The target is a transcriptional antiterminator from Bernardetia, possibly a single domain of it: MQNQKYIPVDCGFYDNLEAFATTQKIIEINYLDTDYDKIINQTIKVKDLETKNGEEFMIFEETKNSESNSEKIKIRLDRLINIDGIEVPKNGESCIL

The starting binder is a nanobody of 126 residues: QVQLQESGGGLVQAGGSLRLSCAASGNTSSIYIMGWYRQAPGKERELVASILLDLLPIYADSVKGRFTISRDNAKNTVYLQMNSLKPEDTAVYYCAAQTHLVPGSVTLGEENVDYWGQGTQVTVSS

The predicted pose of the binder on its target:
Amino acid sequence: MQNQKYIPVDCGFYDNLEAFATTQKIIEINYLDTDYDKIINQTIKVKDLETKNGEEFMIFEETKNSESNSEKIKIRLDRLINIDGIEVPKNGESCIL
Amino acid sequence: QVQLQESGGGLVQAGGSLRLSCAASGNTSSIYIMGWYRQAPGKERELVASILLDLLPIYADSVKGRFTISRDNAKNTVYLQMNSLKPEDTAVYYCAAQTHLVPGSVTLGEENVDYWGQGTQVTVSS
């Protein structure tokens, strides 16, 4: 597995993710699994965002059938491929200074 | 509505190098996977290399360590650097693009290719 150096996401995109968490919006995402060998498709609610050591993470829960038993999942934002069919932007100004 | 244009093919002696390029044009939003297939005379077309966005290169075993795929998303162009070429690499090389995602896979499966290039000949002489 290749451990890539993290490049921060576009700041406007990060702000959009924060808005999803605040509004409890249900979104459909595609992202890479931990081993970077499968694409995972899930319908989720964003629960929180976290920045640690210059890396940005999204914490979310799958919105399937059981709300009370949902496991929280944390992914580094470079694992995201698209949201609601819209590709994650590659260019832009980072929020991290 | 996506057009793929290959370039960089040609004749080279064994042990030499070539660099293939494939530029995508037209409605290029959401080209998730690009890559290269090749077909030698009398053989089935086979995957050579693919890349998801500008990440996660995947190679056929026969080319690992010799070929490198890369992608410039700003130009919607994929490259295949081919080093240490062998006569067995002689084939028509086709650029391929997949504009949809298949959950559970990152591989550019032939049945999932949405657009093909016209092909560029690579000939490796001994």

The site spans strand residues of the target, including Asn30, Leu32, Ile39, Asn41, Ile81 and Asn82, and the adjoining loops. Numbering is sequential along each chain and follows no antibody scheme. All structures and changes in binding described here are predictions, not measurements.

In the starting complex, Tyr32 of the binder's CDR1 rests on target Ile81 and hydrogen-bonds to Asn82. In CDR2, Leu52 and Leu56 meet target Leu32, with Leu56 also reaching Tyr36. In CDR3, Leu101 lies against target Asn30, Ile39 and Ile81, and Pro103 against Asn41. Binder Gly104 forms a backbone-to-backbone hydrogen bond with target Ile39, while Val106 covers target Asp37, Lys38 and Ile39.

Trial 1, P103R+V106I, is predicted to impair binding. The variant cannot be placed reliably on the target, so no new contacts can be read. Arginine replaces a rigid ring beside target Asn41 with a long, charged chain, and isoleucine adds bulk near Ile39. Either could disturb CDR3, and the starting design remains the running best.

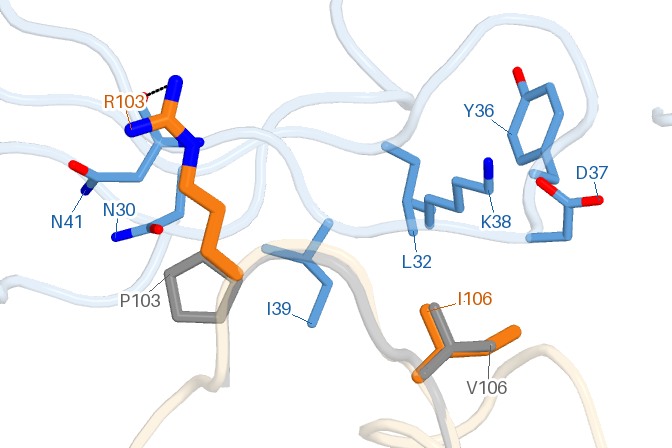
P103R+V106I near target Asp37, Lys38, Ile39 and Asn41, with old side chains in gray, new ones in orange and target residues in blue. Each close-up shows one of several predicted models, with close polar atoms joined by dashes; a bond that most other predictions lack is treated as absent in the text.

Trial 2, V106T, is predicted to be harmless but brings no clear gain, and it is not kept. Threonine has nearly the shape of valine, retains the contacts with target Lys38 and Ile39, and hydrogen-bonds to the backbone of Asp37. Binder Asn73 also comes to rest on target Lys90. The new bond may only repay the cost of taking a hydroxyl out of water.

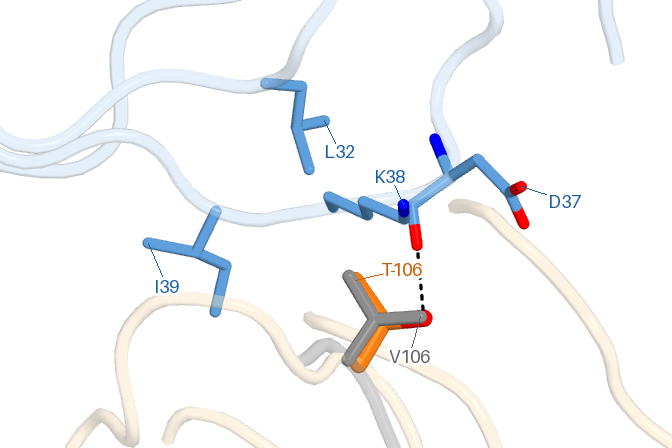
V106T beside target Asp37, Lys38 and Ile39.

In trial 3, Y32N+G104Q, the predicted effect is negative, and no dependable complex emerges. Asparagine lacks the ring that covers target Ile81, while glutamine adds a side chain where the binder's backbone meets target Ile39. Their effects cannot be separated.

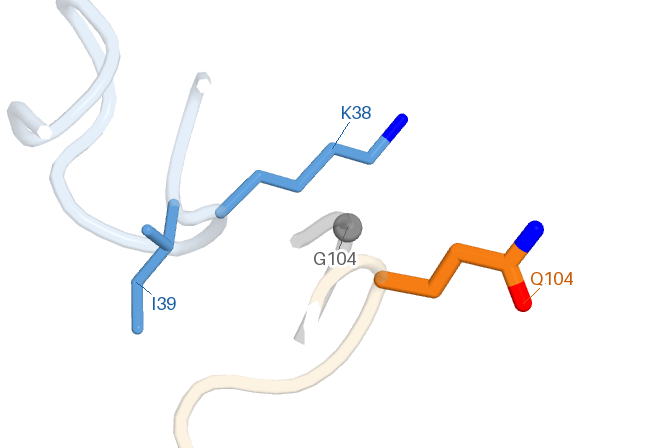
G104Q near target Lys38 and Ile39, with the variant laid onto the earlier design's pose.

Trial 4, L56A+G104P, is predicted to improve binding greatly and becomes the running best. Ala56 only grazes target Leu32 and Tyr36, where leucine sat firmly. Pro104 preserves the backbone bond to target Ile39, presumably through its carbonyl, since proline has no amide hydrogen. Binder Pro103 now also reaches Ile39, and binder Tyr32 reaches target Glu87. Proline may hold CDR3 in a suitable shape, and alanine may let the binder settle differently, but neither can be credited alone.

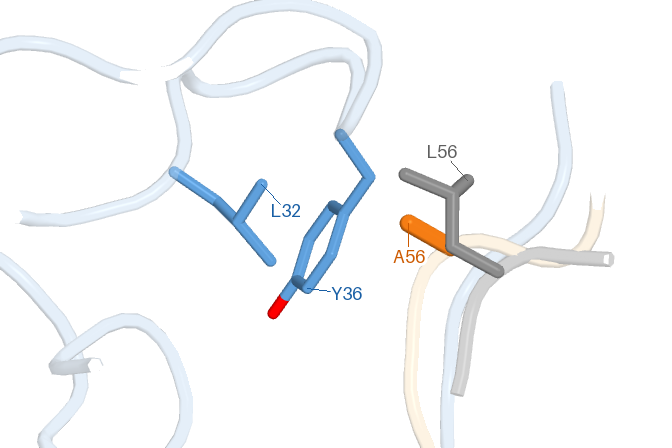
L56A beside target Leu32 and Tyr36.

Trial 5, L53E, is predicted to be harmful and is dropped. Binder Leu53 lightly brushes target Ile81, Glu87 and Lys90. Glutamate forms a salt bridge with Lys90 but also brings its negative charge close to Glu87. Repulsion and the loss of a nonpolar side chain probably outweigh the new ion pair.

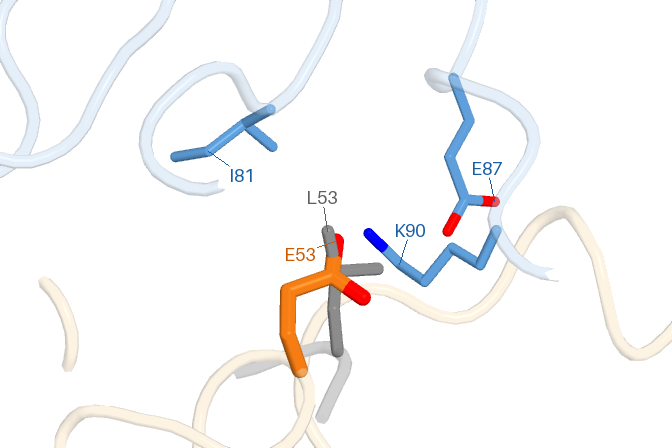
L53E among target Ile81, Glu87 and Lys90.

For trial 6, P103Y+P104G, the predicted effect is strongly negative. Binder Pro103 touches both target Ile39 and Asn41, whereas tyrosine touches only Asn41. Gly104 keeps the backbone bond, and binder Leu101 gains a contact with target Ile81. Removing both prolines probably loosens the loop, even though the hydrogen bond survives.

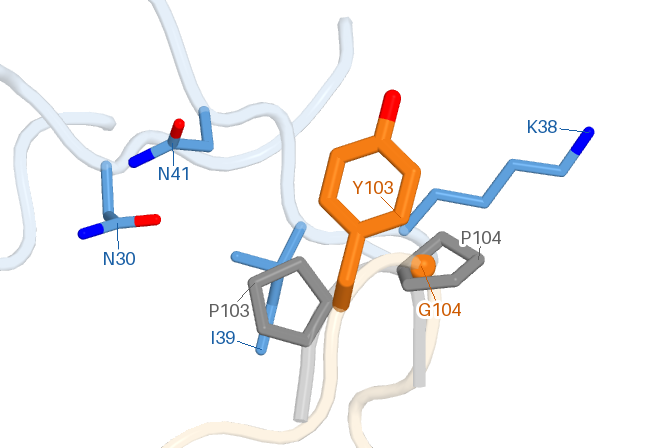
P103Y+P104G beside target Asn30, Lys38, Ile39 and Asn41.

Trial 7, T28I, is predicted to be helpful and joins L56A+G104P in the running best. Neither threonine nor isoleucine at this CDR1 position makes a lasting contact with the target. Elsewhere, binder Ser30 gains a hydrogen bond to target Glu87, and binder Asp54 a salt bridge to target Lys90. The benefit therefore seems indirect, perhaps a shift in how the loops sit, although the contacts do not show how it arises.

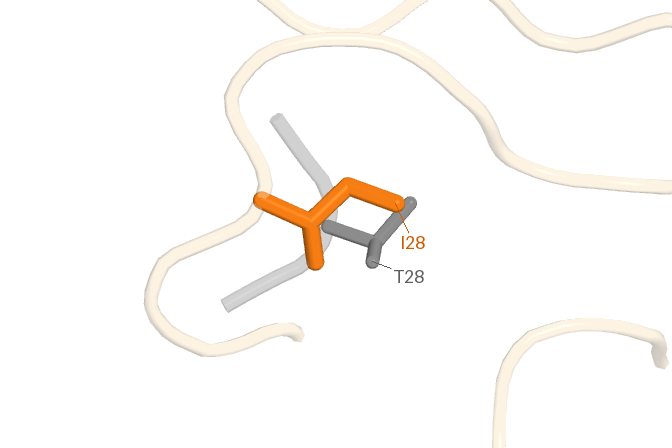
T28I, with no target residue close enough to be drawn.

Trial 8, L53D, is predicted to impair binding severely. Aspartate replaces the light contacts of leucine with a like charge near target Glu87 and, unlike the longer glutamate, forms no bridge to Lys90. Binder Ser30 and Asp54 also lose their bonds to those two target residues, which a new contact between binder Leu55 and target Gln4 does not offset. Both acids tried here suggest that Glu87 disfavors a negative neighbor, and Leu53 stays.

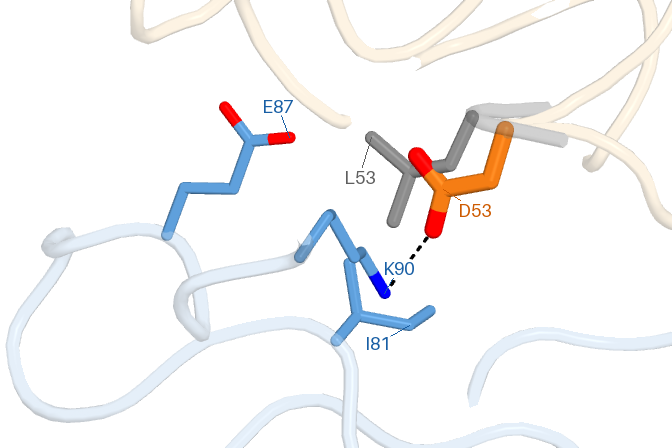
L53D among target Ile81, Glu87 and Lys90.

The predicted effect of trial 9, S29Y+I31E, is strongly negative, and the binder's placement becomes uncertain. Both original residues just skim target Glu87. Glutamate could repel it and tyrosine could crowd it, but neither explanation can be checked without a reliable structure.

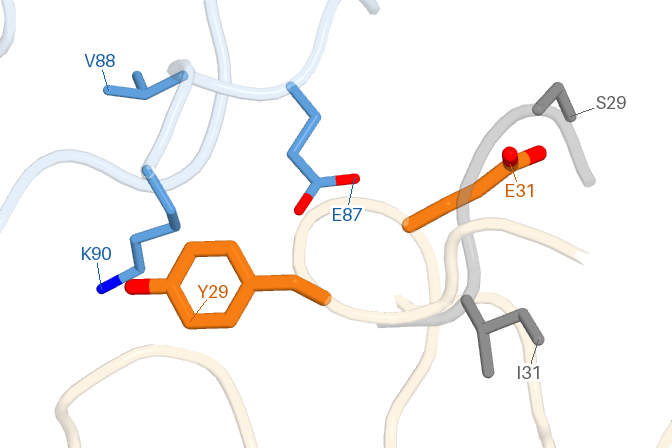
S29Y+I31E near target Glu87, Val88 and Lys90, with the variant laid onto the earlier design's pose.

Trial 10, P104G+N112D, is predicted to be harmful. Binder position 112 has no persistent target contact with either residue. Gly104 still bonds to the backbone of target Ile39, but binder Pro103 loses its contact with that residue. This fits the idea that Pro104 positions its neighbor, although the added charge at 112 may also contribute.

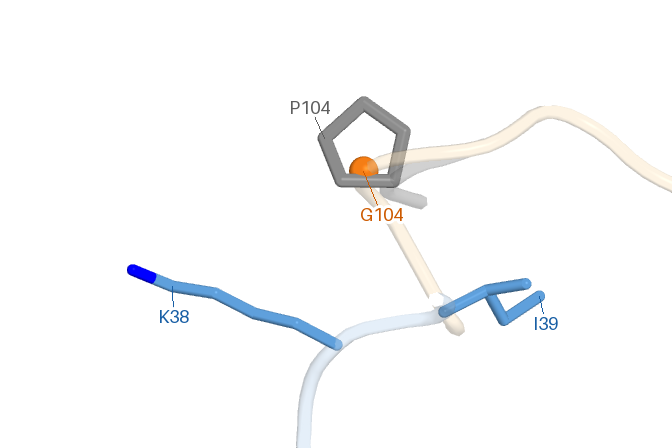
P104G beside target Lys38 and Ile39.

Trial 11, P57L+P104Y, is predicted to impair binding greatly and gives no trustworthy arrangement of the two proteins. Binder Pro57 has only a glancing contact with target Met1, while Pro104 supplies the backbone bond to target Ile39. The pair removes a constraint from both CDR2 and CDR3 and adds bulk, any of which could be responsible.

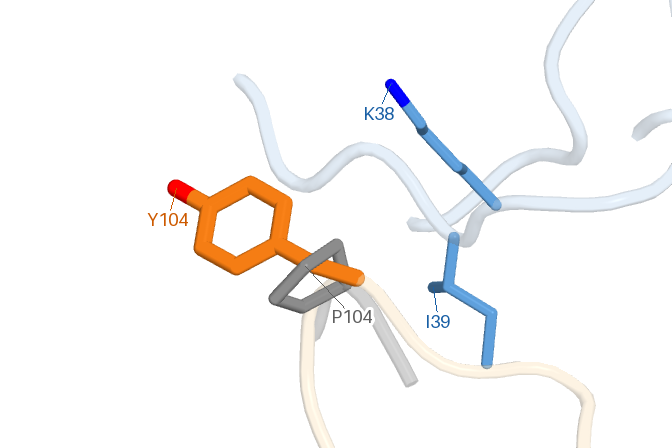
P104Y beside target Lys38 and Ile39.

In trial 12, V106D, the predicted effect is strongly negative, and the complex is no longer well defined. Binder Val106 lies over target Asp37, Lys38 and Ile39. Aspartate would put a charge against the nonpolar Ile39 and near the acidic Asp37. Since threonine is tolerated in trial 2, charge or the loss of the branched shape is a likelier problem than polarity alone.

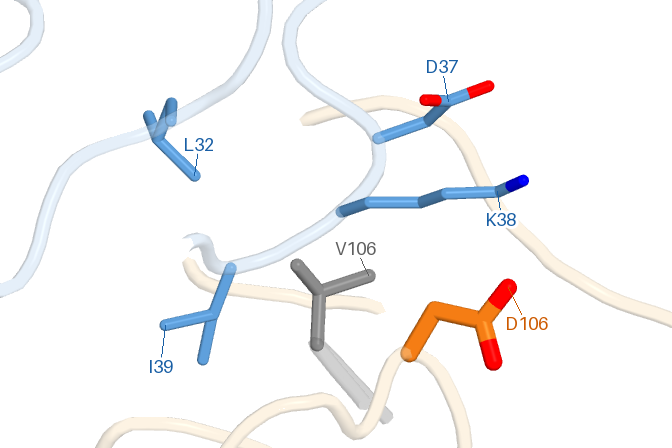
V106D near target Leu32, Asp37, Lys38 and Ile39.

Trial 13, Y32R+L55I, is predicted to be very harmful, with no credible docked structure. In the running best, binder Tyr32 spans target Ile81, Asn82 and Glu87 and hydrogen-bonds to Asn82, while binder Leu55 rests on target Leu32. Arginine might be expected to suit Glu87, but it lacks the aromatic ring. Isoleucine also changes the branching at 55, so the cause remains open.

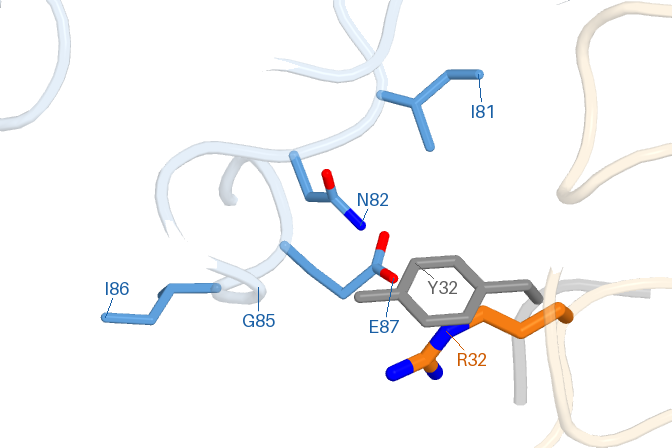
Y32R near target Ile81, Asn82 and Glu87.

Trial 14, Y32L+L55F, is predicted to impair binding sharply. Phenylalanine extends the reach of binder position 55 from target Leu32 to Tyr36 and Ile81, and binder Pro104 gains a contact with target Lys38. Leucine at binder position 32, however, touches only target Glu87, giving up Ile81 and the hydrogen bond to Asn82. Binder Ser30 also loses its bond to Glu87. These losses plausibly outweigh the added packing, though the phenylalanine could itself be displacing CDR1.

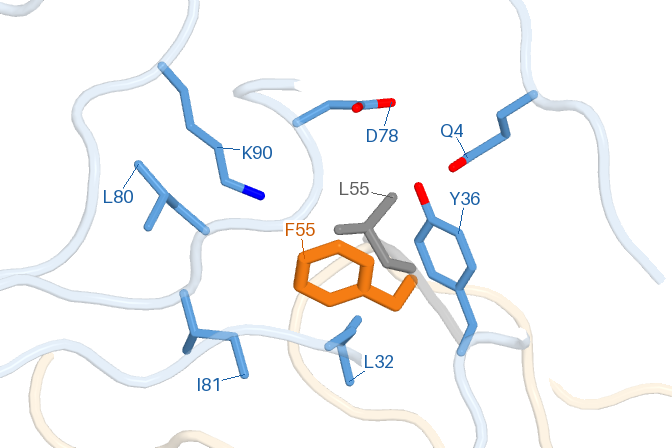
L55F among target Leu32, Tyr36 and Ile81.

For trial 15, Y32T+P103F, the predicted effect is again strongly negative, and the binding geometry is unresolved. Threonine is probably too short to span target Ile81, Asn82 and Glu87 as tyrosine does. Phenylalanine sets a large side chain where a compact proline fits against target Ile39 and Asn41. Either may be enough to upset the interface.

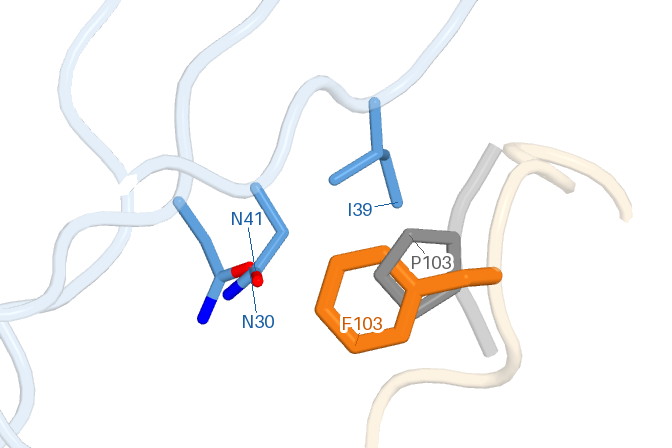
P103F near target Asn30, Ile39 and Asn41.

Trial 16 applies P103Y+P104G to the running best that now carries T28I, and the pair is predicted to be very harmful. As in trial 6, Tyr103 keeps target Asn41 but loses Ile39, while Gly104 retains the backbone bond. T28I evidently does not compensate for this change in CDR3.

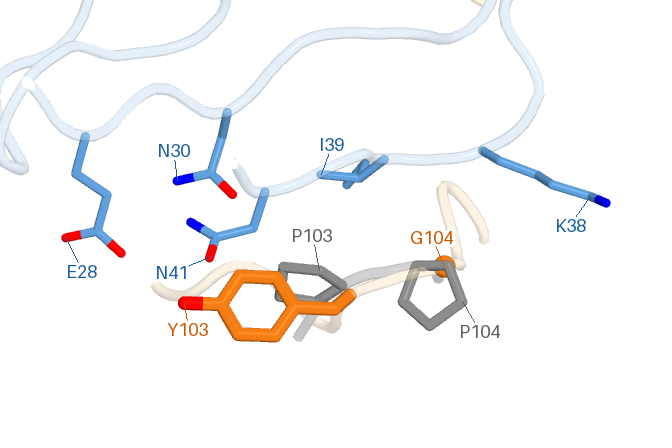
P103Y+P104G near target Glu28, Asn30, Lys38, Ile39 and Asn41.

Trial 17, P104L, is predicted to impair binding greatly and leaves the binder without a reliable position. Leucine could in principle make the same backbone bond to target Ile39, but it is bulkier and less constrained than proline. As a single substitution, it suggests that the compact ring matters and that nonpolar character is not enough.

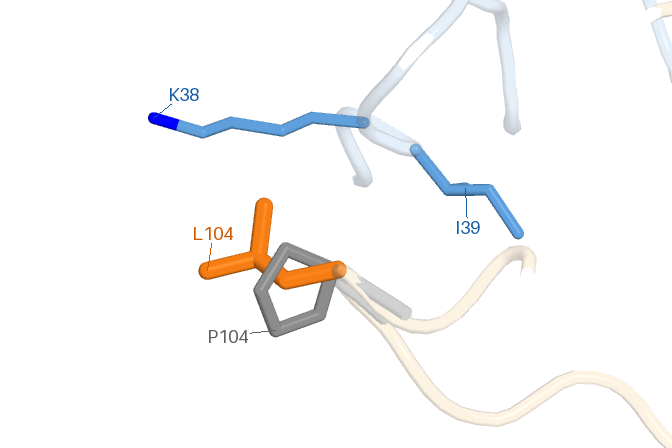
P104L near target Lys38 and Ile39, with the variant laid onto the earlier design's pose.

The overall best design comes from trial 7 and carries T28I+L56A+G104P: QVQLQESGGGLVQAGGSLRLSCAASGNISSIYIMGWYRQAPGKERELVASILLDLAPIYADSVKGRFTISRDNAKNTVYLQMNSLKPEDTAVYYCAAQTHLVPPSVTLGEENVDYWGQGTQVTVSS

It is predicted to bind far better than the starting nanobody, and its modelled interface is of moderate confidence.

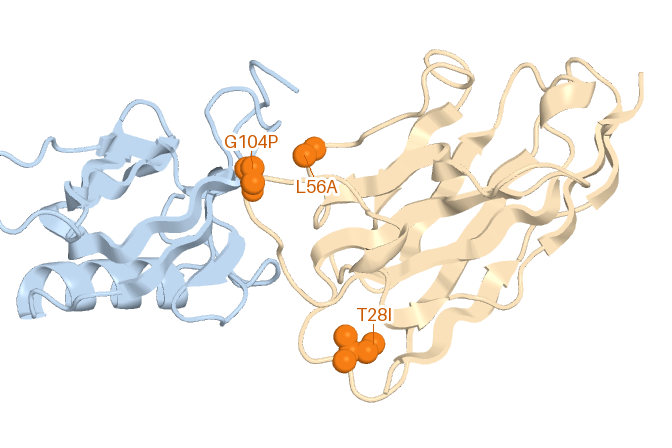
The whole final complex, with the target in pale blue, the binder in pale orange and the side chains that differ from the start as orange spheres.

Against this target, the predictions favor a compact, constrained CDR3 around target Ile39. Binder Pro103 sits on Ile39 and Asn41, and Pro104 supplies the backbone hydrogen bond. Position 106 suits a small, branched, uncharged side chain, either valine or threonine. Binder Leu101, Leu52 and Leu55, never varied alone, provide nonpolar cover for target Asn30, Leu32, Ile39 and Ile81. Alanine suffices at binder position 56, at least alongside Pro104.

On the other side of the site, the predictions favor tyrosine at binder position 32, with a ring for target Ile81 and a hydrogen bond to Asn82, although every replacement tried comes with a second substitution. Binder Ser30 and Asp54 pair with target Glu87 and Lys90, apparently aided from outside the interface by Ile28. The changes to avoid are acids at binder positions 53 and 106, which lie near target Glu87 and Asp37, and bulky or flexible replacements for the two adjacent CDR3 prolines.